User: The target is a DUF4913 domain-containing protein.

Target sequence: MTTLAPETTQEQPQKGQSTTEQPKQPAFILYMDGPEYQDGLNRLTLWVRHLLLPVYGREVTSNAPWCNRWWEHKEAVAQLYGLWMAWQELTGPESAGTGPATWHRDYLTHIMAALRDPQGPFAGCKPGAHRAKEAPGMDQYPG

Starting minibinder: NLTAKAFREIEELLDKFIEEGDDAEEFKKELEKLKKKYGKEFSEIAANFLSYFRNYKKRKAAQ

In silico complex, binder last:
């Protein structure tokens, strides 16, 4: 009986490795609820308030709307959260030298254009006048 | 740019305190060192980060 074992490159996980030192990758905010969601939203708000808007905020007009209560729009929360995660990856100390340009071209430009679309999530919002949006309906899926 | 550099430093400080579980008074002490480094424009950012950390600790303690 001549059975050759598979190659020895199969490695088990390092069971003795400390789990206290791994980088913490936050879950996407739409998977969060309760205190986790609130902590995630609060943390995102620090970045939006103190970096995104002071550096990249633009004049608010009817053709490029913005909502001072952007956190009331779940689409905006989701998109800004993704933009913030990309910021950390592409502009951080371990990013490649092309990272900042990639962030501006691929994420900032598209996400802010989508948010500030005159028919986007902030349509009808003005400074001091938040306007909630009603979701479209859906029939019962027969599944 | 001072805003982006200061923001990165305070984010790193916050992450350290979240991971190590130190209290808010120690965090405030470290924030005062950053305020000396970056000047008065740092005060609003520091206050908002301190408020965030205090609220984070309260929520974590309630879980």
């Amino acid at each position: 009986m001549t059975t050759l074992a598979p190659e020895t490159t199969q490695e088990q996980p390092q069971k003795g490795q400390s789990t206290t030192e791994q980088p913490k990758q936050p879950a996407f905010i739409l998977y969060m609820d309760g205190p986790e969601y609130q902590d995630g939203l609060n943390r995102l708000t620090l970045w939006v308030r103190h970096l995104l808007l002071p550096v990249y905020g633009r004049e608010v007009t009817s053709n490029a709307p913005w909502c001072n209560r952007w956190w009331e729009h779940k689409e905006a929360v989701a998109q800004l959260y993704g933009l913030w995660m990309a910021w950390q990856e592409l502009t951080g100390p371990e990013s490649a030298g092309t990272g900042p340009a990639t962030w501006h071209r691929d994420y900032l430009t598209h996400i802010m254009a989508a948010l500030r679309d005159p028919q986007g999530p902030f349509a009808g919002c003005k400074p001091g006048a938040h306007r909630a949006k009603e979701a479209p309906g859906m029939d019962q899926y027969p599944g | 740019n001072l805003t982006a550099k200061a923001f990165r430093e305070i984010e790193e400080l916050l992450d350290k305190f979240i991971e190590e579980g130190d209290d808010a008074e120690e965090f405030k002490k470290e924030l005062e060192k950053l305020k000396k480094k970056y000047g008065k424009e740092f005060s609003e950012i520091a206050a908002n980060f301190l408020s965030y950390f205090r609220n984070y600790k309260k929520r974590k303690a309630a879980q």

Every structure and binding outcome here comes from prediction, not measurement.

Sort the binder change Y38F into one of three bins: stronger binder, weaker binder, or no change.

Reply: Essentially no predicted change. Binder position 38, in helix 2, makes no lasting target contact with or without its hydroxyl. Elsewhere, binder Glu11 gains a salt bridge to target Arg43, without evident benefit. The starting sequence remains the working design.

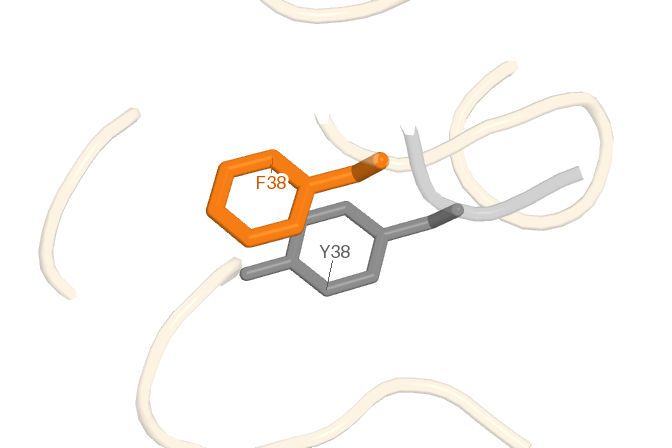
Y38F, with the old side chain gray and the new orange; target residues, otherwise blue, are too distant to appear. Throughout, dashed lines are the polar contacts of just the one model drawn; the discussion ignores those that don't recur across predictions.

User: Would F7Y with Y52R strengthen the binder's grip?

Reply: No, the predicted grip is far weaker. In the working design, Phe7 in helix 1 nestles against target Leu46, Trp47, His50 and Leu51, while Tyr52 in helix 3 lies along target Asn42, Arg43 and Leu46. Adding a hydroxyl and a charge may spoil this largely hydrophobic packing, but the variant cannot be placed reliably.

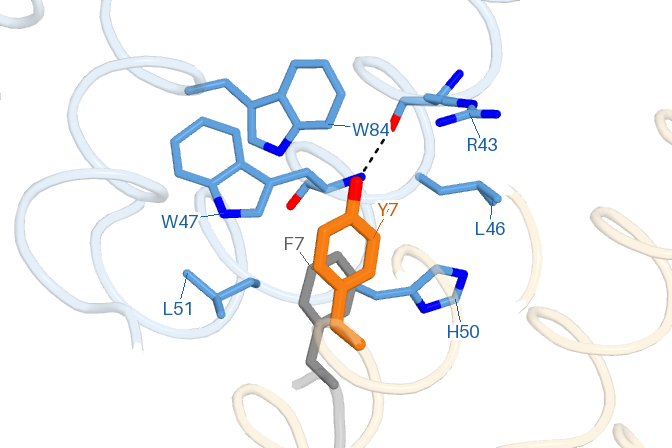
F7Y beside target Leu46, Trp47, His50 and Leu51.

User: Briefly: T3I, L14M, I45V and F49L, and binding?

Reply: They severely impair predicted binding, leaving no trustworthy pose. Binder Thr3 has no regular partner, but Leu14, Ile45 and Phe49 rest on target Arg43, His50 and Leu46, respectively. Their replacements stay hydrophobic, suggesting that shape matters too.

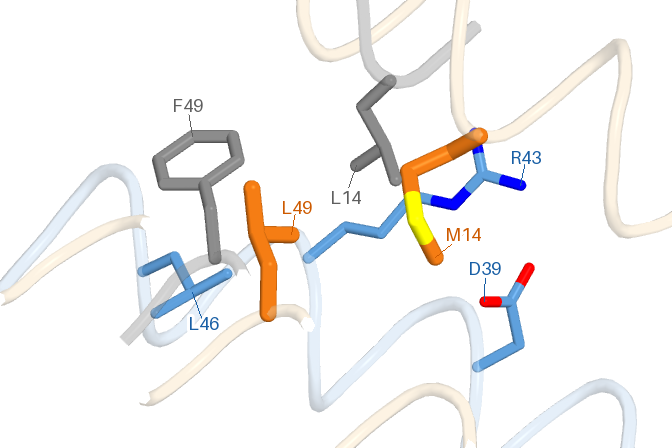
L14M and F49L near target Asp39, Arg43 and Leu46.

User: With F7L, E44H, N48Q and Y56K, is binding tightened or loosened?

Reply: Greatly loosened, the prediction suggests, and the new contacts are uncertain. The binder gives up the Phe7 ring, the Glu44 charge that pairs with target Arg49, and the Tyr56 ring against target Asp39. Binder Asn48, which hydrogen-bonds to target His50, also lengthens. Any of these could contribute.

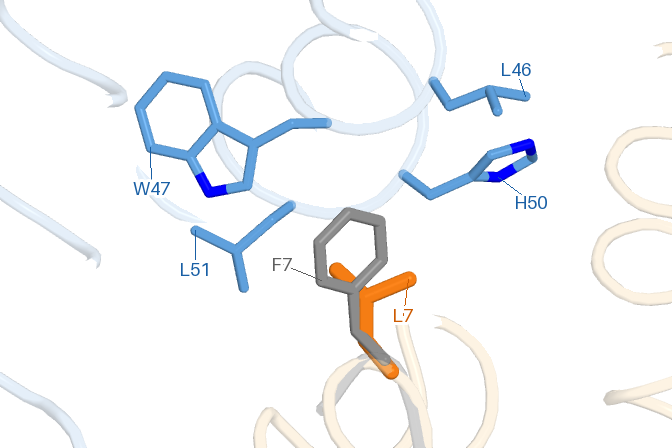
F7L beside target Leu46, Trp47, His50 and Leu51.

User: Which bin suits E11Y, L14V, Y52H and R59W: stronger, weaker or unchanged?

Reply: Much weaker in the model, with no dependable placement. Binder Leu14 and Tyr52 both lean on target Arg43 and both shrink, while Glu11, which grazes it, loses its charge. Tryptophan also cannot reproduce the salt bridge from binder Arg59 to target Asp39.

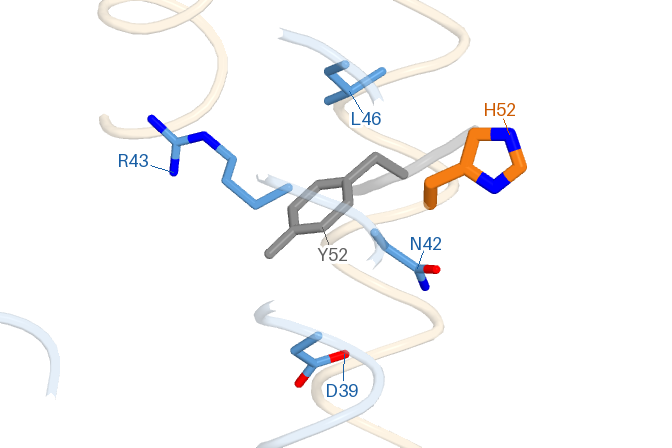
Y52H, overlaid on the working design's pose, near target Asp39, Asn42, Arg43 and Leu46.

User: Would A4K, F7G, E44Q and Q63V strengthen the grip?

Reply: No, computed binding falls sharply and no convincing pose emerges. Glycine removes the binder's Phe7 ring, and Gln44 lacks the charge to pair with target Arg49. Those losses plausibly matter, though binder Ala4, skimming target Leu51, and Gln63, against target Pro35, change too.

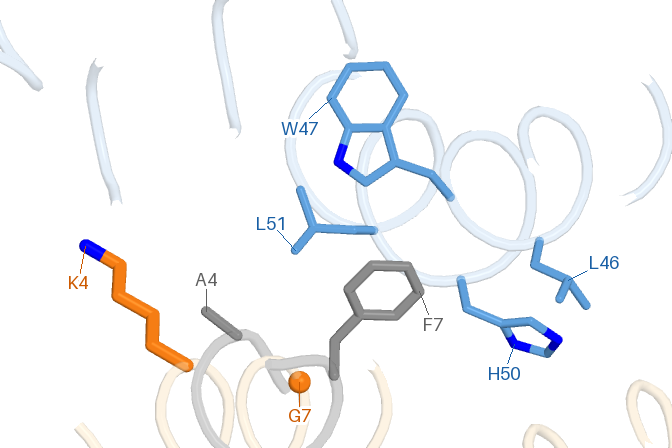
F7G and A4K, overlaid on the working design's pose, near target Leu46, Trp47, His50 and Leu51.

User: In short, what do F7A and E44R do to binding?

Reply: They are predicted to impair it badly. The pose is unresolved, but alanine probably cannot cover the patch under binder Phe7, and arginine at 44 would put a positive charge near target Arg49, replacing attraction with repulsion.

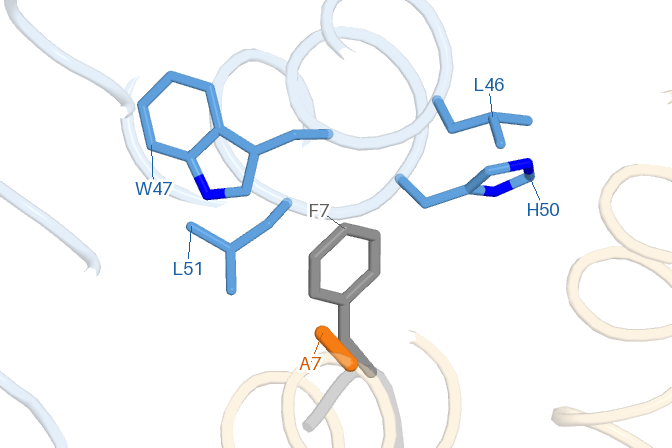
F7A beside target Leu46, Trp47, His50 and Leu51.

User: Does E12Q tighten or loosen binding?

Reply: Seemingly neither, as modelled. Neither side chain at this helix 1 position engages the target consistently. The salt bridge from binder Glu11 to target Arg43 appears again, and the working design is still the starting sequence.

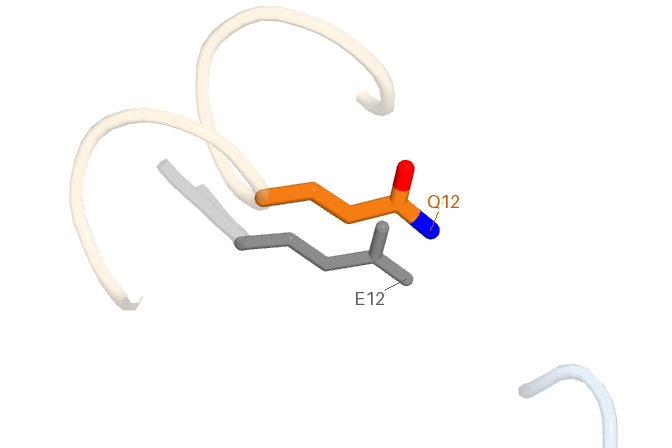
E12Q, with no target residue close enough to draw.

User: Sort A6T, F42Y, I45M and S51E together: stronger, weaker or unchanged?

Reply: A stronger predicted binder, which becomes the working design. Only binder position 45 holds a target contact, with methionine meeting target His50 as isoleucine does. Its flexible chain may fit the ring better, but the contacts single out no cause. Binder Glu11 bridges to target Arg43 here too, as it does in variants that bring no gain.

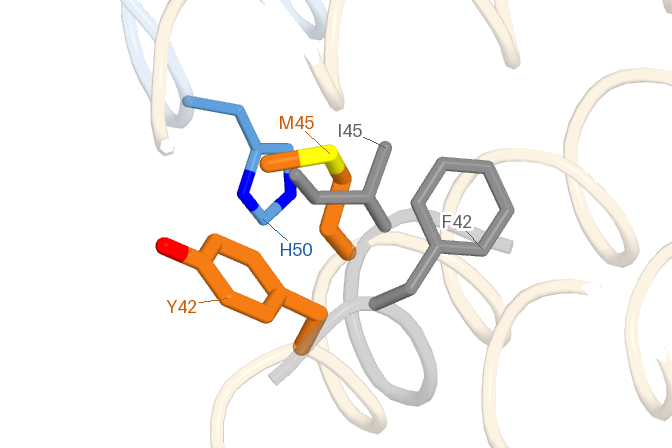
I45M and F42Y with target His50.

User: Would R59M strengthen the hold on the target?

Reply: Yes, it strengthens predicted binding and joins the working design. Binder Arg59, in helix 3, lies against target Pro35, Gln38 and Asp39, forming a salt bridge with the last. Met59 keeps only the packing against Pro35 and Asp39. Perhaps nonpolar contact here is worth more than an ion pair competing with water.

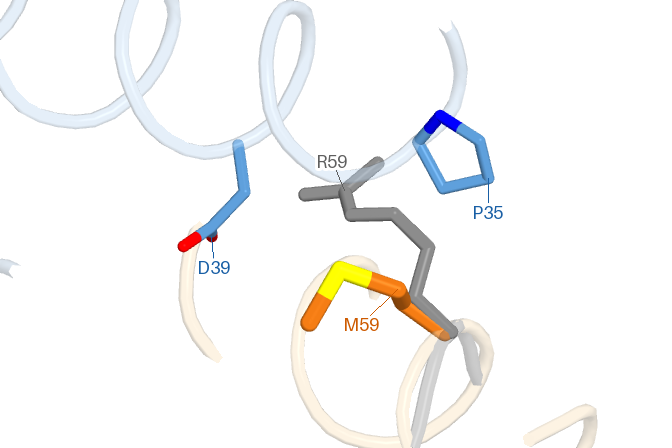
R59M near target Pro35 and Asp39, with the old binder overlaid on the new pose.

User: Briefly: R8E, E20L, F49W and Y52I, and binding?

Reply: Heavily impaired in the prediction, with no reliable pose. The working design's Tyr52 now hydrogen-bonds to target Asp39 besides covering Asn42, Arg43 and Leu46, and isoleucine has neither ring nor hydroxyl. Enlarging binder Phe49 may also crowd target Leu46. Binder Arg8 only brushes the target, and Glu20 has no lasting contact.

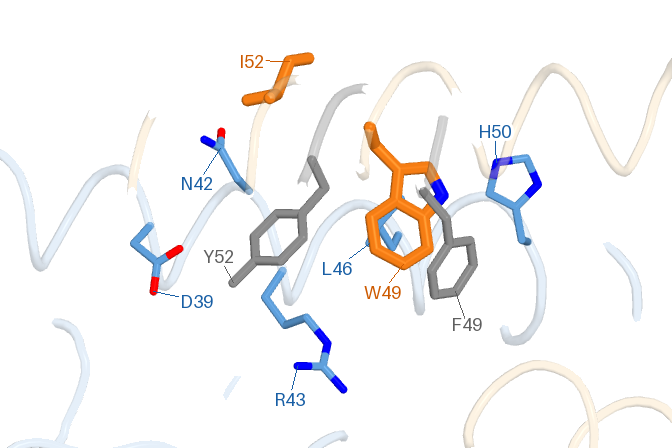
Y52I and F49W, overlaid on the working design's pose, near target Asp39, Asn42, Arg43 and Leu46.

User: With I18R, is binding tightened or loosened?

Reply: Greatly loosened, by the look of the model. Binder Ile18, in helix 1, just reaches target Arg43. Arginine gains a salt bridge to target Asp39 but presses its positive charge against Arg43. The binder shifts, bringing its Ala4 onto target Trp87. Repulsion likely outweighs the new contacts.

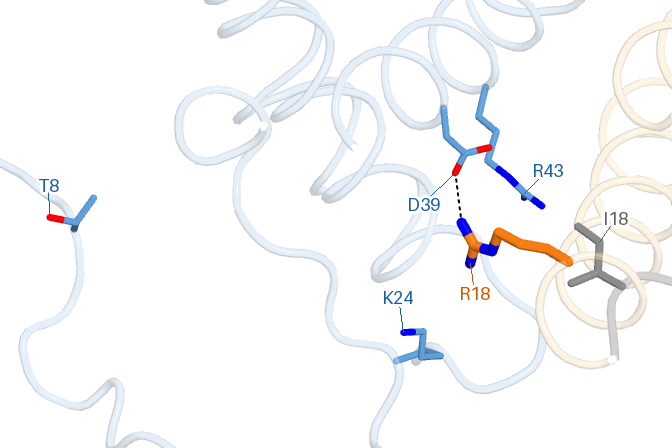
I18R with target residues including Asp39 and Arg43.

User: Where do E19N, E20D, N48V and Y52D fall: stronger, weaker or unchanged?

Reply: Far weaker by prediction, with the placement uncertain. Valine cannot make binder Asn48's hydrogen bond to target His50. Aspartate removes the binder's Tyr52 ring and would bring a like charge toward target Asp39. Binder Glu19 and Glu20 lack stable target contacts, so they seem less likely causes.

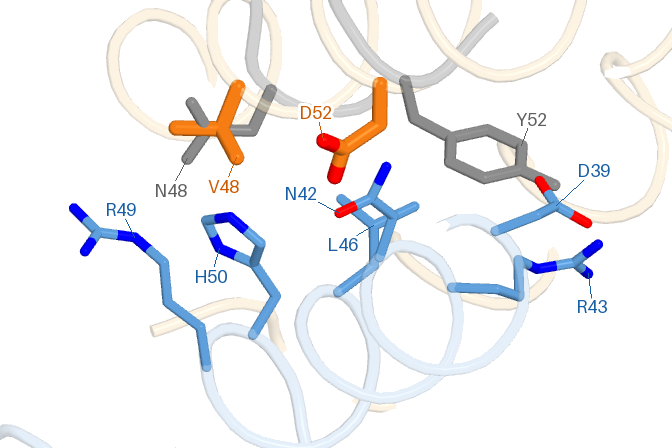
Y52D and N48V, overlaid on the working design's pose, near target Asp39, Arg43, Leu46 and His50.

User: Would L2N with A47S strengthen the grip?

Reply: Yes, modelled binding improves, and both enter the working design. Neither binder position 2, in a loop, nor 47, in helix 3, holds a target contact before or after, so the contacts leave this gain unexplained.

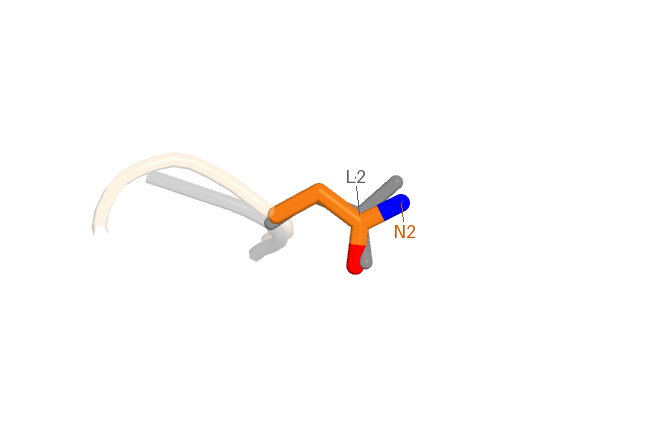
L2N, with no target residue near enough to show.

User: In brief, how do F7I, E11Q, M45A and M59D affect binding?

Reply: They greatly impair predicted binding, and the pose moves. Binder Ile7 keeps target His50 and Leu51 but loses Leu46 and Trp47. Binder Gln11 trades the salt bridge with target Arg43 for hydrogen bonds to Trp84 and Gln88. Binder Ala45 still meets target His50, but Asp59 lets go of target Pro35 and Asp39, possibly through repulsion. Binder Leu14 also leaves target Arg43, and new contacts from binder Arg8 to target Trp87, Thr91 and Pro93 apparently cannot compensate.

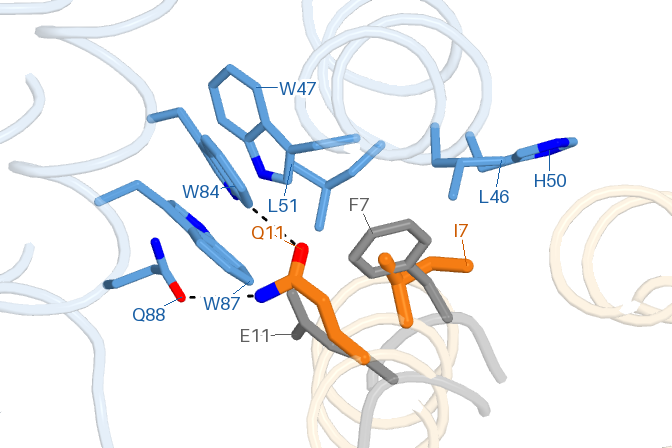
F7I and E11Q with target Leu46, Trp47, His50, Leu51, Trp84 and Gln88.

User: Do F7L, E44D, F49I and Y52W tighten or loosen binding?

Reply: They are expected to loosen it drastically, leaving no credible pose. The chemistry is similar, so geometry may be responsible. Binder positions 7 and 49 lose their rings against target Leu46, Asp44 has less reach toward target Arg49, and the bulkier Trp52 lacks the hydroxyl that tyrosine offers target Asp39.

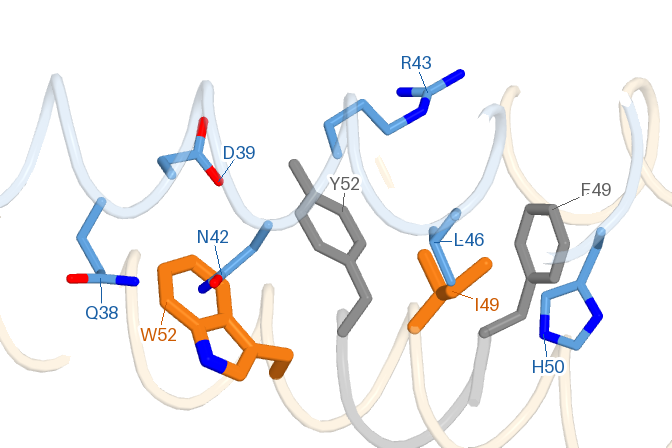
Y52W and F49I, overlaid on the working design's pose, near target Asp39, Asn42, Arg43 and Leu46.

User: Sort T3I, K16R, D22L and N48D: stronger, weaker or unchanged?

Reply: Stronger, as predicted, and all four are kept. Binder Asp48 preserves asparagine's packing and hydrogen bond with target His50 and adds a salt bridge to Arg49. Binder Ile3 settles onto target Pro54, which threonine only grazes. Either could help, though neither is tested alone. Binder positions 16 and 22 stay out of regular contact, and Glu44 stops touching target His50.

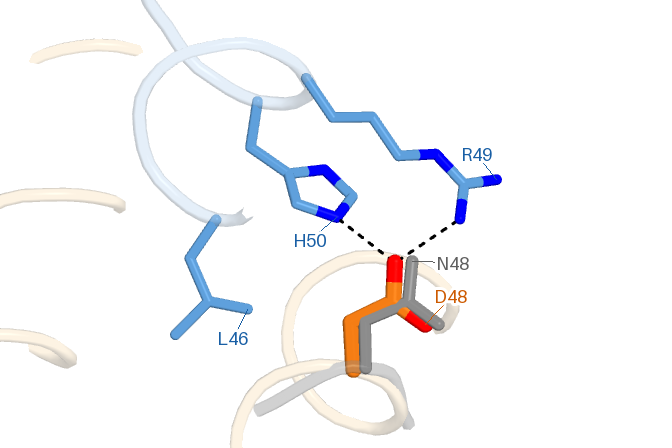
N48D beside target Leu46, Arg49 and His50.

User: Which design is best overall?

Reply: The current working design, which has a confidently modelled interface and far better predicted binding than the start. It carries L2N, T3I, A6T, K16R, D22L, F42Y, I45M, A47S, N48D, S51E and R59M.

Final sequence: NNIAKTFREIEELLDRFIEEGLDAEEFKKELEKLKKKYGKEYSEMASDFLEYFRNYKKMKAAQ

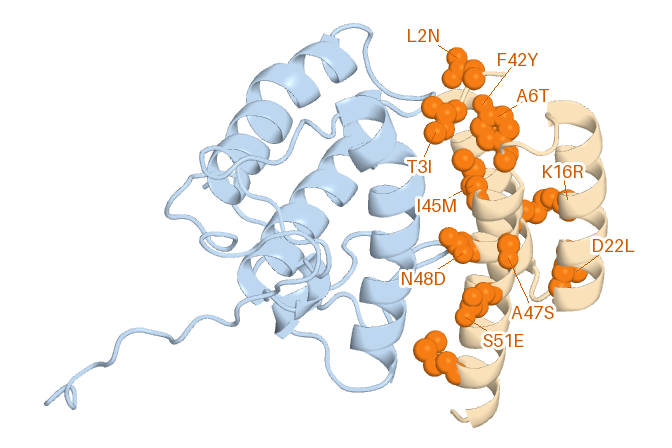
The final complex, target pale blue and binder pale orange, with side chains that differ from the start as orange spheres.

User: What does this target want from a binder?

Reply: The predictions favor an aromatic center on the binder: Phe7 over target Leu46, Trp47, His50 and Leu51, Phe49 on target Leu46, and Tyr52 along target Asn42, Arg43 and Leu46, hydrogen-bonded to Asp39.

Around it, they favor acids facing arginines, with binder Glu11 and Asp15 at target Arg43, and binder Glu44 and Asp48 at target Arg49. Nonpolar binder residues complete the surface: Ile3, Leu14, Met45 and Met59 meet target Pro54, Arg43, His50 and Pro35, respectively.

They disfavor a positive charge at binder position 18, beside target Arg43. Every variant replacing binder Phe7, Phe49 or Tyr52 also fares far worse, even with similar residues, although those changes always come with others.